Q: The target is an ATP-binding protein from Rhodobacterales, possibly just one domain of it, and the binder is a nanobody.

Target: MSKGCYSIHLTQPEDFLSVRGALAGIRDDFLHQGHSAEQFLKIEMVLAEALNNIAEHGGPGVHNSPITIKWQYEQGLFSATLKDNGRPFPTAVIPDRGSPRPDVDDKDLPEGGFGWHIISQLCDSVRYQRSAGQNKLAIGLRA

Starting nanobody: QVQLQESGGGLVQAGGSLRLSCAASGNTFIILWIGWYRQAPGKEREFVAAIGRLGETLYADSVKGRFTISRDNAKNTVYLQMNSLKPEDTAVYYCASSTGRYWGQGTQVTVSS

How does the starting design sit?

A: All structures and changes in binding here are computed, not measured. Numbering is sequential along each chain, with no antibody scheme. The nanobody's Tyr37, Phe47, Ala50 and Ser98 surround target Phe114, and its Trp33 lies against target Met45 and Ile118. Its Arg53 and Arg101 form salt bridges with target Glu44 and Glu14, respectively.

Q: Binder Leu58, in CDR2, rests on target Ile118 and Gln121. What does p.Leu58Arg do?

A: Computed binding goes down. No reliable pose emerges, so new contacts are unknown, but a charge probably suits the nonpolar Ile118 poorly.

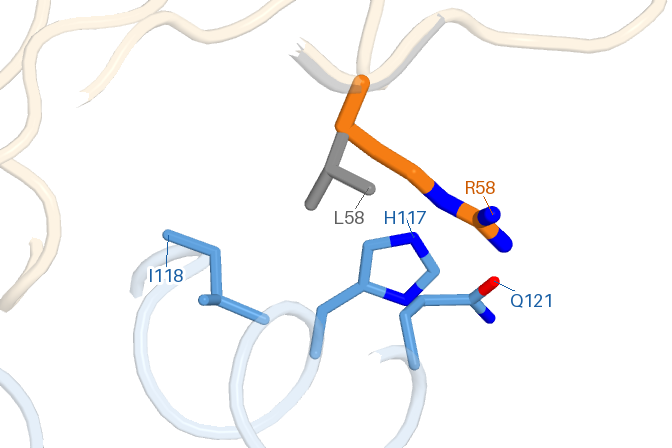
p.Leu58Arg overlaid on the earlier pose near target His117, Ile118 and Gln121, with the old side chain gray, the new orange and target residues blue. Here and below, any dashes link polar atoms that lie close in one sampled model; the discussion ignores those that don't recur across predictions.

Q: Binder Glu56, also in CDR2, leans on target Met45. What about p.Glu56Asn?

A: Predicted binding is about the same. Asparagine only grazes target Leu122, while binder Leu32 picks up Met45. The acid seems dispensable, and the starting design stays.

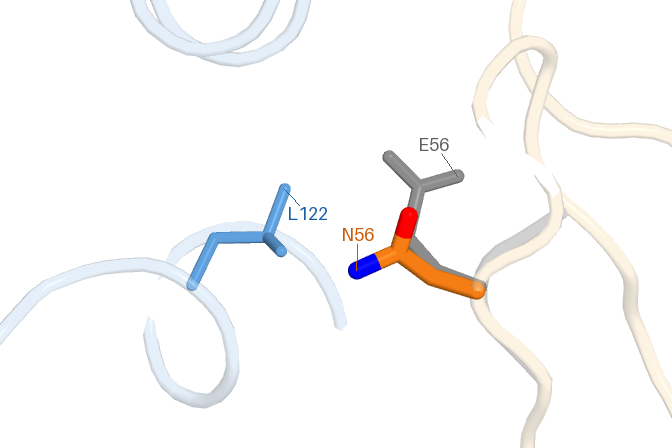
p.Glu56Asn beside target Leu122, with the old binder overlaid on the new pose.

Q: And p.Leu54Val, where the CDR2 leucine just brushes target Leu41?

A: Computed binding hardly moves, so the mutation is not kept. Valine settles against Leu41, but the pose shifts and binder Arg101 loses packing on target Glu14, perhaps cancelling the gain.

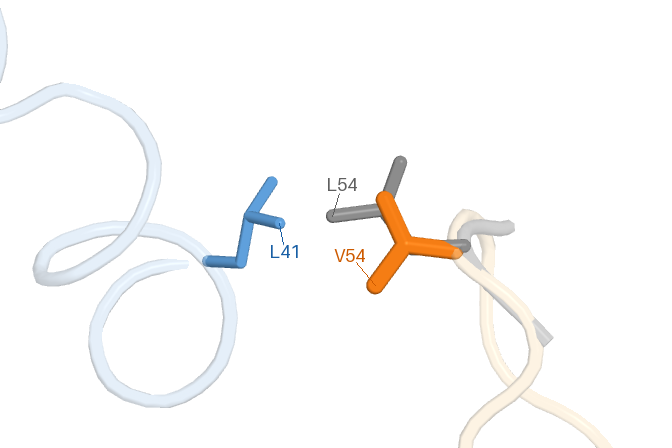
p.Leu54Val beside target Leu41, with the old binder overlaid on the new pose.

Q: Arg101, in CDR3, touches target Glu56 besides pairing with Glu14. How does p.Arg101Lys fare?

A: It is predicted to bind about as well. In a shifted pose, lysine keeps the Glu14 salt bridge, suggesting that either positive side chain serves. Arginine stays.

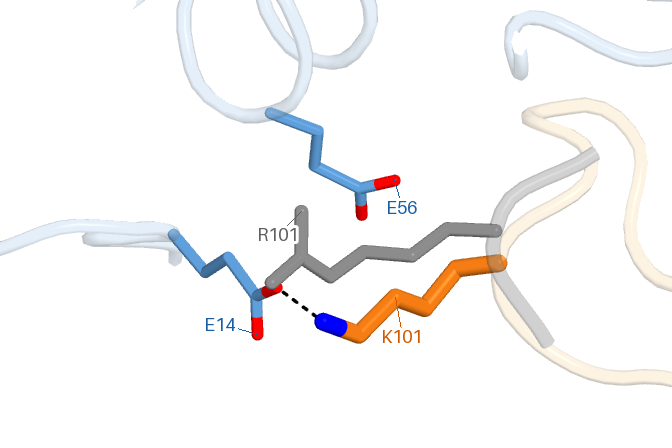
p.Arg101Lys with target Glu14 and Glu56.

Q: Take p.Phe29Asp/p.Glu56Ile. Phe29, in CDR1, has no lasting contact, and binder Glu56 lies on target Met45.

A: This candidate is predicted to bind more tightly and becomes the working design. Asp29 skims target Arg20 and Ile56 rests on Met45, though binder Thr99 loses a hydrogen bond to target Glu56. Opposite charges and a nonpolar partner for methionine could each help, but their effects cannot be separated.

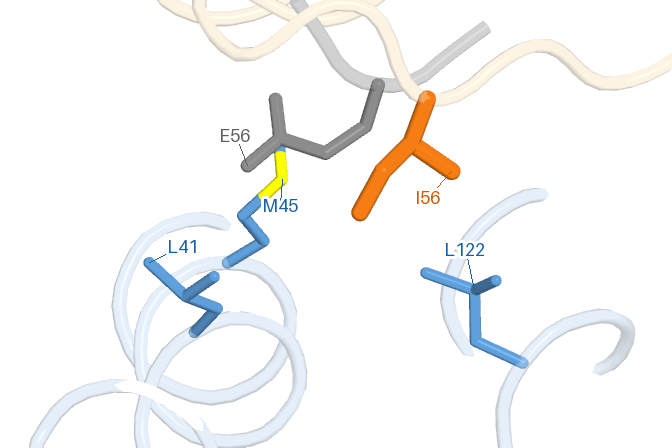
p.Glu56Ile with target Leu41, Met45 and Leu122.

Q: What of p.Ile34Trp/p.Ser98Ala? Ile34, in CDR1, grazes target Phe114, while Ser98, in CDR3, hydrogen-bonds to target Glu49 and, backbone to backbone, to Phe114 and Gly115.

A: Computed binding falls, with no trustworthy pose. Tryptophan may crowd the nanobody's core, and alanine lacks serine's hydroxyl, but either mutation could be responsible.

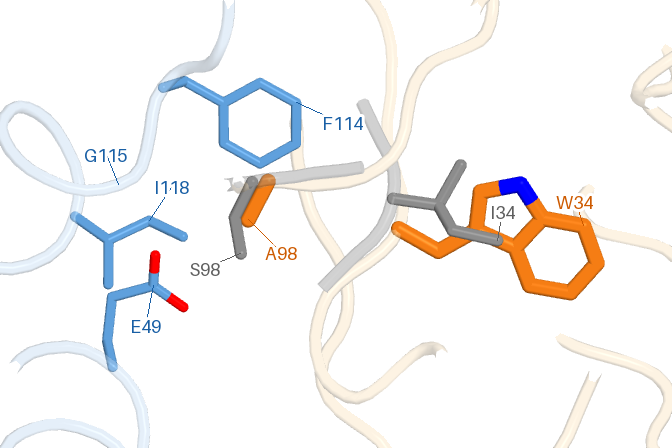
p.Ile34Trp/p.Ser98Ala with target Glu49, Phe114, Gly115 and Ile118.

Q: Ala96, at the base of CDR3, is in light contact with target Phe114. What happens with p.Ala96Val?

A: Computed binding goes up, and this becomes the working design. Valine presses against the ring, probably filling space that alanine leaves open. The pose shifts, costing hydrogen bonds to the backbone of target Gly113 and Phe114 but adding CDR3 contacts with target Phe16, Glu56 and Glu111.

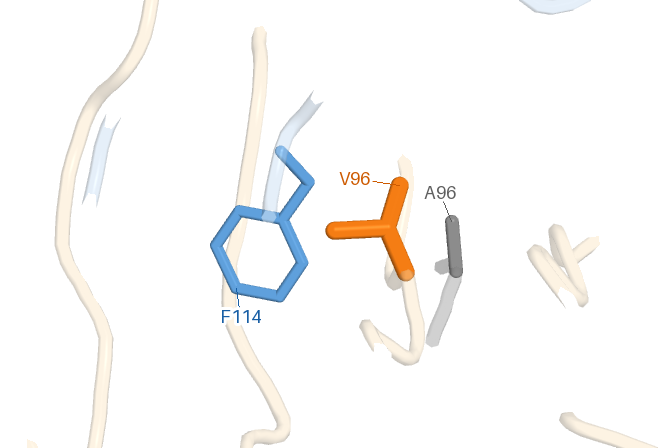
p.Ala96Val with target Phe114.

Q: Binder Ile34 and Ser97 each just reach target Phe114. How about p.Ile34Ser/p.Ser97Gln?

A: The pair is predicted to bind more weakly. The pose is different, and neither new residue keeps a steady contact. These positions may support the loops, though their separate roles are unresolved.

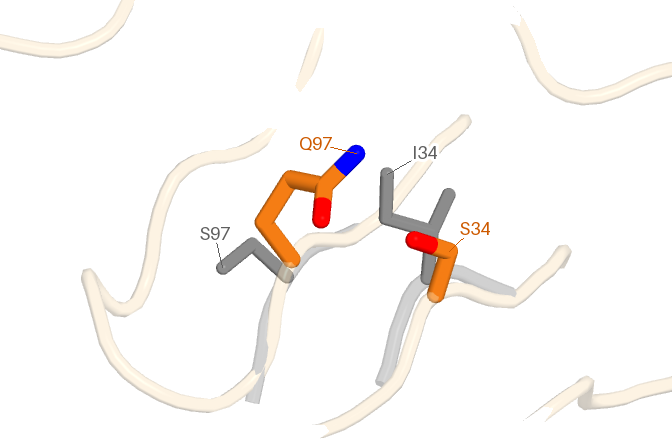
p.Ile34Ser/p.Ser97Gln, with the old binder overlaid on the new pose and no target residue near enough to draw.

Q: Binder Arg101 now touches target His57 and forms salt bridges with target Glu56 and Glu111. What does p.Arg101Tyr do?

A: Computed binding drops sharply. The pose shifts, and tyrosine merely lies against Glu111. Given lysine's earlier showing, the lost positive charge is the likely cause.

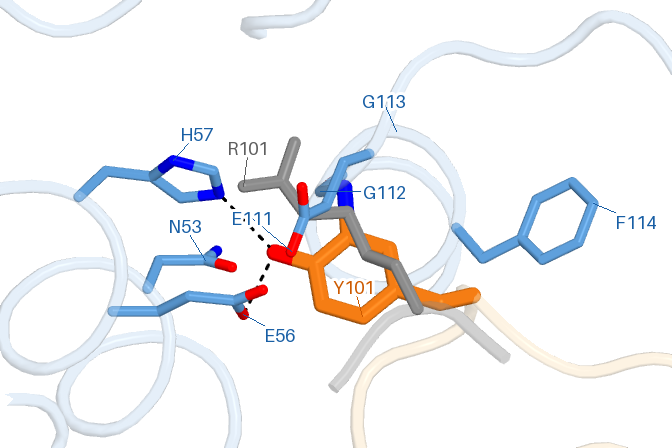
p.Arg101Tyr with target residues including Glu56, His57 and Glu111.

Q: Consider p.Gly35Ser/p.Leu54His. Binder Gly35 brushes target Phe114, and Leu54 now sits against target Leu41, Glu44 and Met45.

A: Weaker binding is predicted. In a different pose, Ser35 skims Met45 and His54 has no stable partner. Lost nonpolar packing may explain it, as may crowding at position 35.

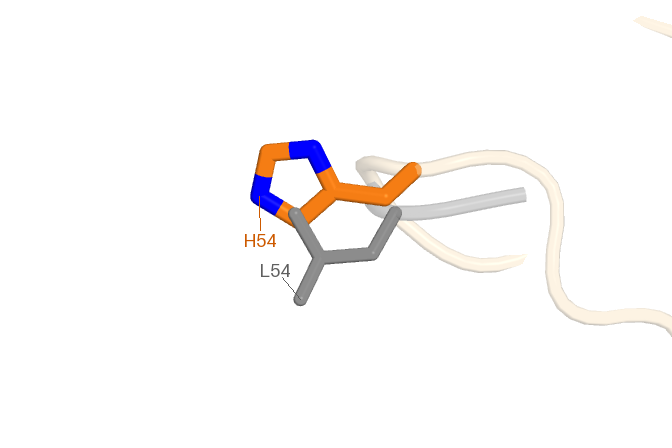
p.Leu54His, with the old binder overlaid on the new pose and no target residue within drawing range.

Q: And p.Leu58Lys, with that leucine still on target Ile118 and Gln121?

A: It is predicted to bind far more weakly. Lysine moves to target Leu109, Phe114 and His117 as the pose shifts, and binder Trp33 loses target Met45 and Leu122. Together with arginine, this suggests that a long, positive side chain is unwelcome here.

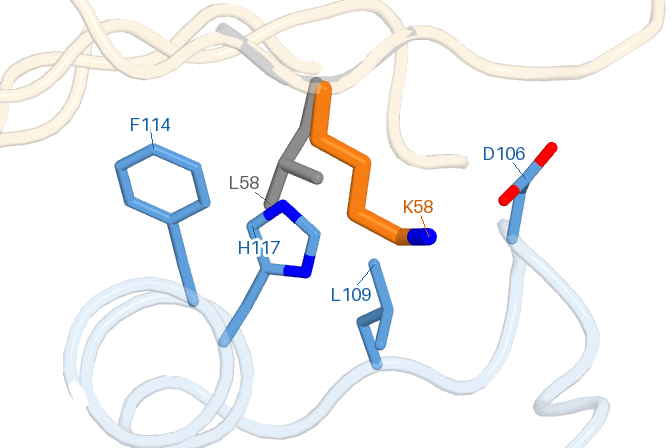
p.Leu58Lys with target Asp106, Leu109, Phe114 and His117, the old binder overlaid on the new pose.

Q: What about p.Leu32Tyr/p.Ser98Val? Leu32, in CDR1, contacts target Ala48 and Asn52, while Ser98 hydrogen-bonds to target Glu49 and touches Phe114.

A: Computed binding rises greatly, giving a new working design. In a shifted pose, Tyr32 spans target Leu23, Glu44, Met45 and Ala48, and Val98 meets target Phe16 and Asn52. Binder Asp29 and Ile30 gain packing on target Arg20 and Leu17. Broader coverage of these helices probably helps, though neither mutation can claim sole credit.

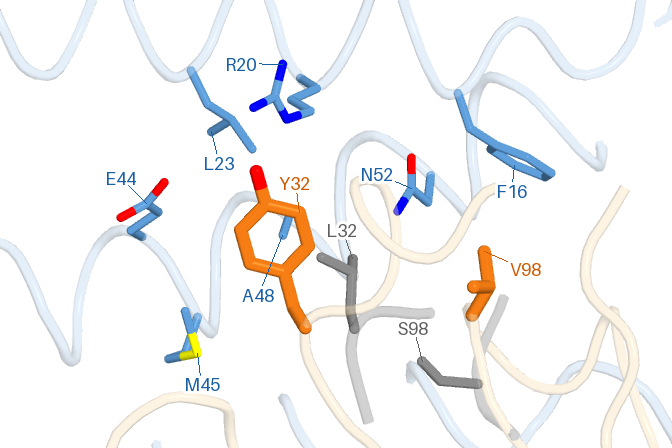
p.Leu32Tyr/p.Ser98Val with target residues including Phe16, Leu23, Glu44, Met45, Ala48 and Asn52.

Q: Thr99, in CDR3, nestles against target Asn52 and Asn53 and hydrogen-bonds to target Glu49, Glu56 and the backbone of Phe114 and Gly115. What follows from p.Thr99Lys?

A: Much weaker binding is predicted, and the pose is too uncertain to read. Despite the nearby acids, lysine is probably too long for this snug polar site.

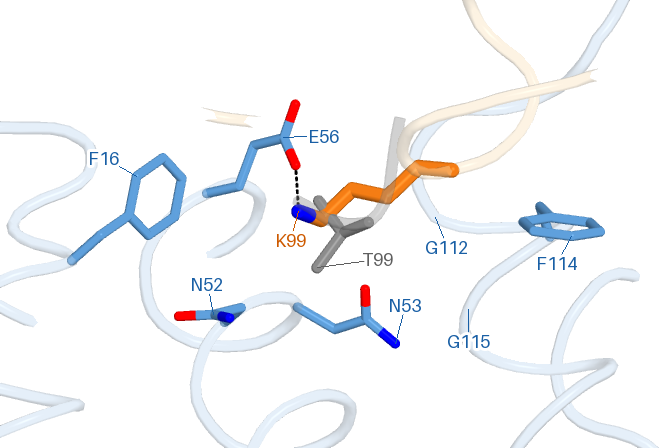
p.Thr99Lys with target residues including Asn52, Asn53, Glu56, Phe114 and Gly115.

Q: Trp33, in CDR1, hydrogen-bonds to the backbone of target Met45 and contacts Met45, Glu49, Phe114, Ile118 and Leu122. How does p.Trp33Ser fare?

A: It is predicted to bind more tightly and becomes the working design. Serine hydrogen-bonds to Glu49 and still touches Phe114. Binder Ile56 gains packing on Met45, and Arg53 gains a salt bridge with target Glu44, though it also nears the like-charged target Arg27. Despite its many contacts, tryptophan may crowd this spot, where a hydroxyl suits the acid.

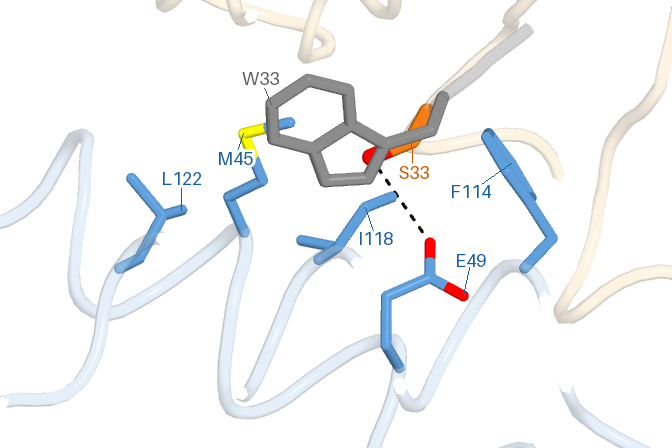
p.Trp33Ser with target Met45, Glu49, Phe114, Ile118 and Leu122.

Q: Gly52, in CDR2, only skims target Met45. What does p.Gly52Gln do?

A: Computed binding goes down steeply. Glutamine and binder Tyr32 both hydrogen-bond to target Glu44, but binder Arg53 loses its salt bridge there and Asp29 loses packing on target Arg20. The added side chain seems to displace a better partner.

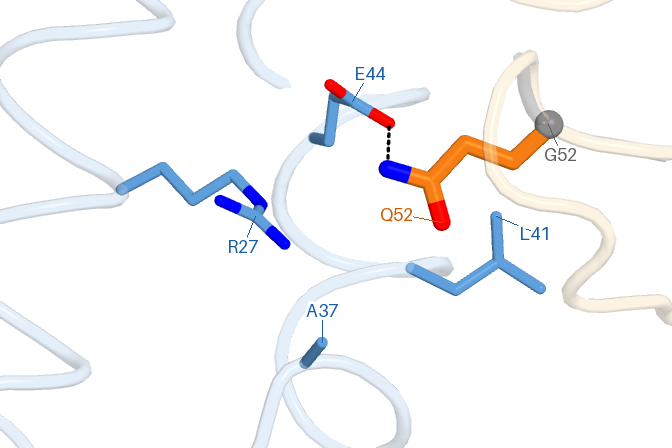
p.Gly52Gln with target Arg27, Ala37, Leu41 and Glu44, the old binder overlaid on the new pose.

Q: Which design comes out best overall?

A: The one carrying p.Phe29Asp/p.Leu32Tyr/p.Trp33Ser/p.Glu56Ile/p.Ala96Val/p.Ser98Val. It is predicted to bind far more tightly than the start, with a confidently modelled interface.

Final nanobody: QVQLQESGGGLVQAGGSLRLSCAASGNTDIIYSIGWYRQAPGKEREFVAAIGRLGITLYADSVKGRFTISRDNAKNTVYLQMNSLKPEDTAVYYCVSVTGRYWGQGTQVTVSS

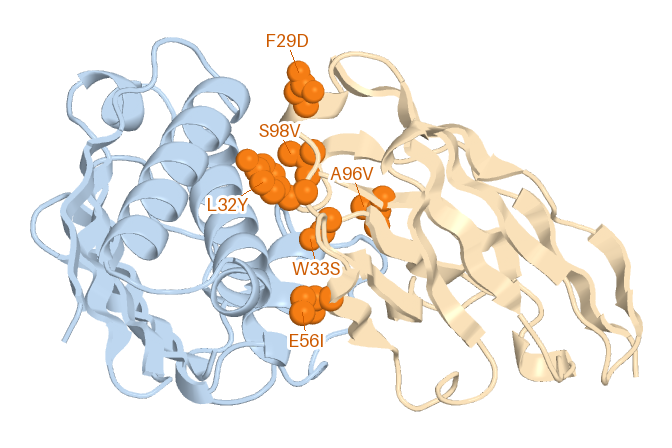
The whole final complex, with the target pale blue, the binder pale orange and side chains that differ from the start as orange spheres.

Q: What does this target want from a binder?

A: The predictions favor enclosing target Phe114 with nonpolar and aromatic groups, here binder Tyr37, Ala50 and Val96. Aliphatic side chains at binder positions 54, 56 and 58 cover target Leu41, Met45, Ile118 and Leu122. Binder Tyr32 and Val98, favored as a pair, reach target Leu23, Ala48 and Phe16.

The target's acids appear to want specific partners: small hydroxyl-bearing residues at binder 33 and 99 for Glu49 and Glu56, arginine at 53 for Glu44, and a positive charge at 101 for Glu14. The predictions disfavor a positive charge at binder 58, tyrosine at 101, and long side chains replacing Gly52 or Thr99. Both paired changes involving binder Ile34 also lower computed binding, so it is safest left alone.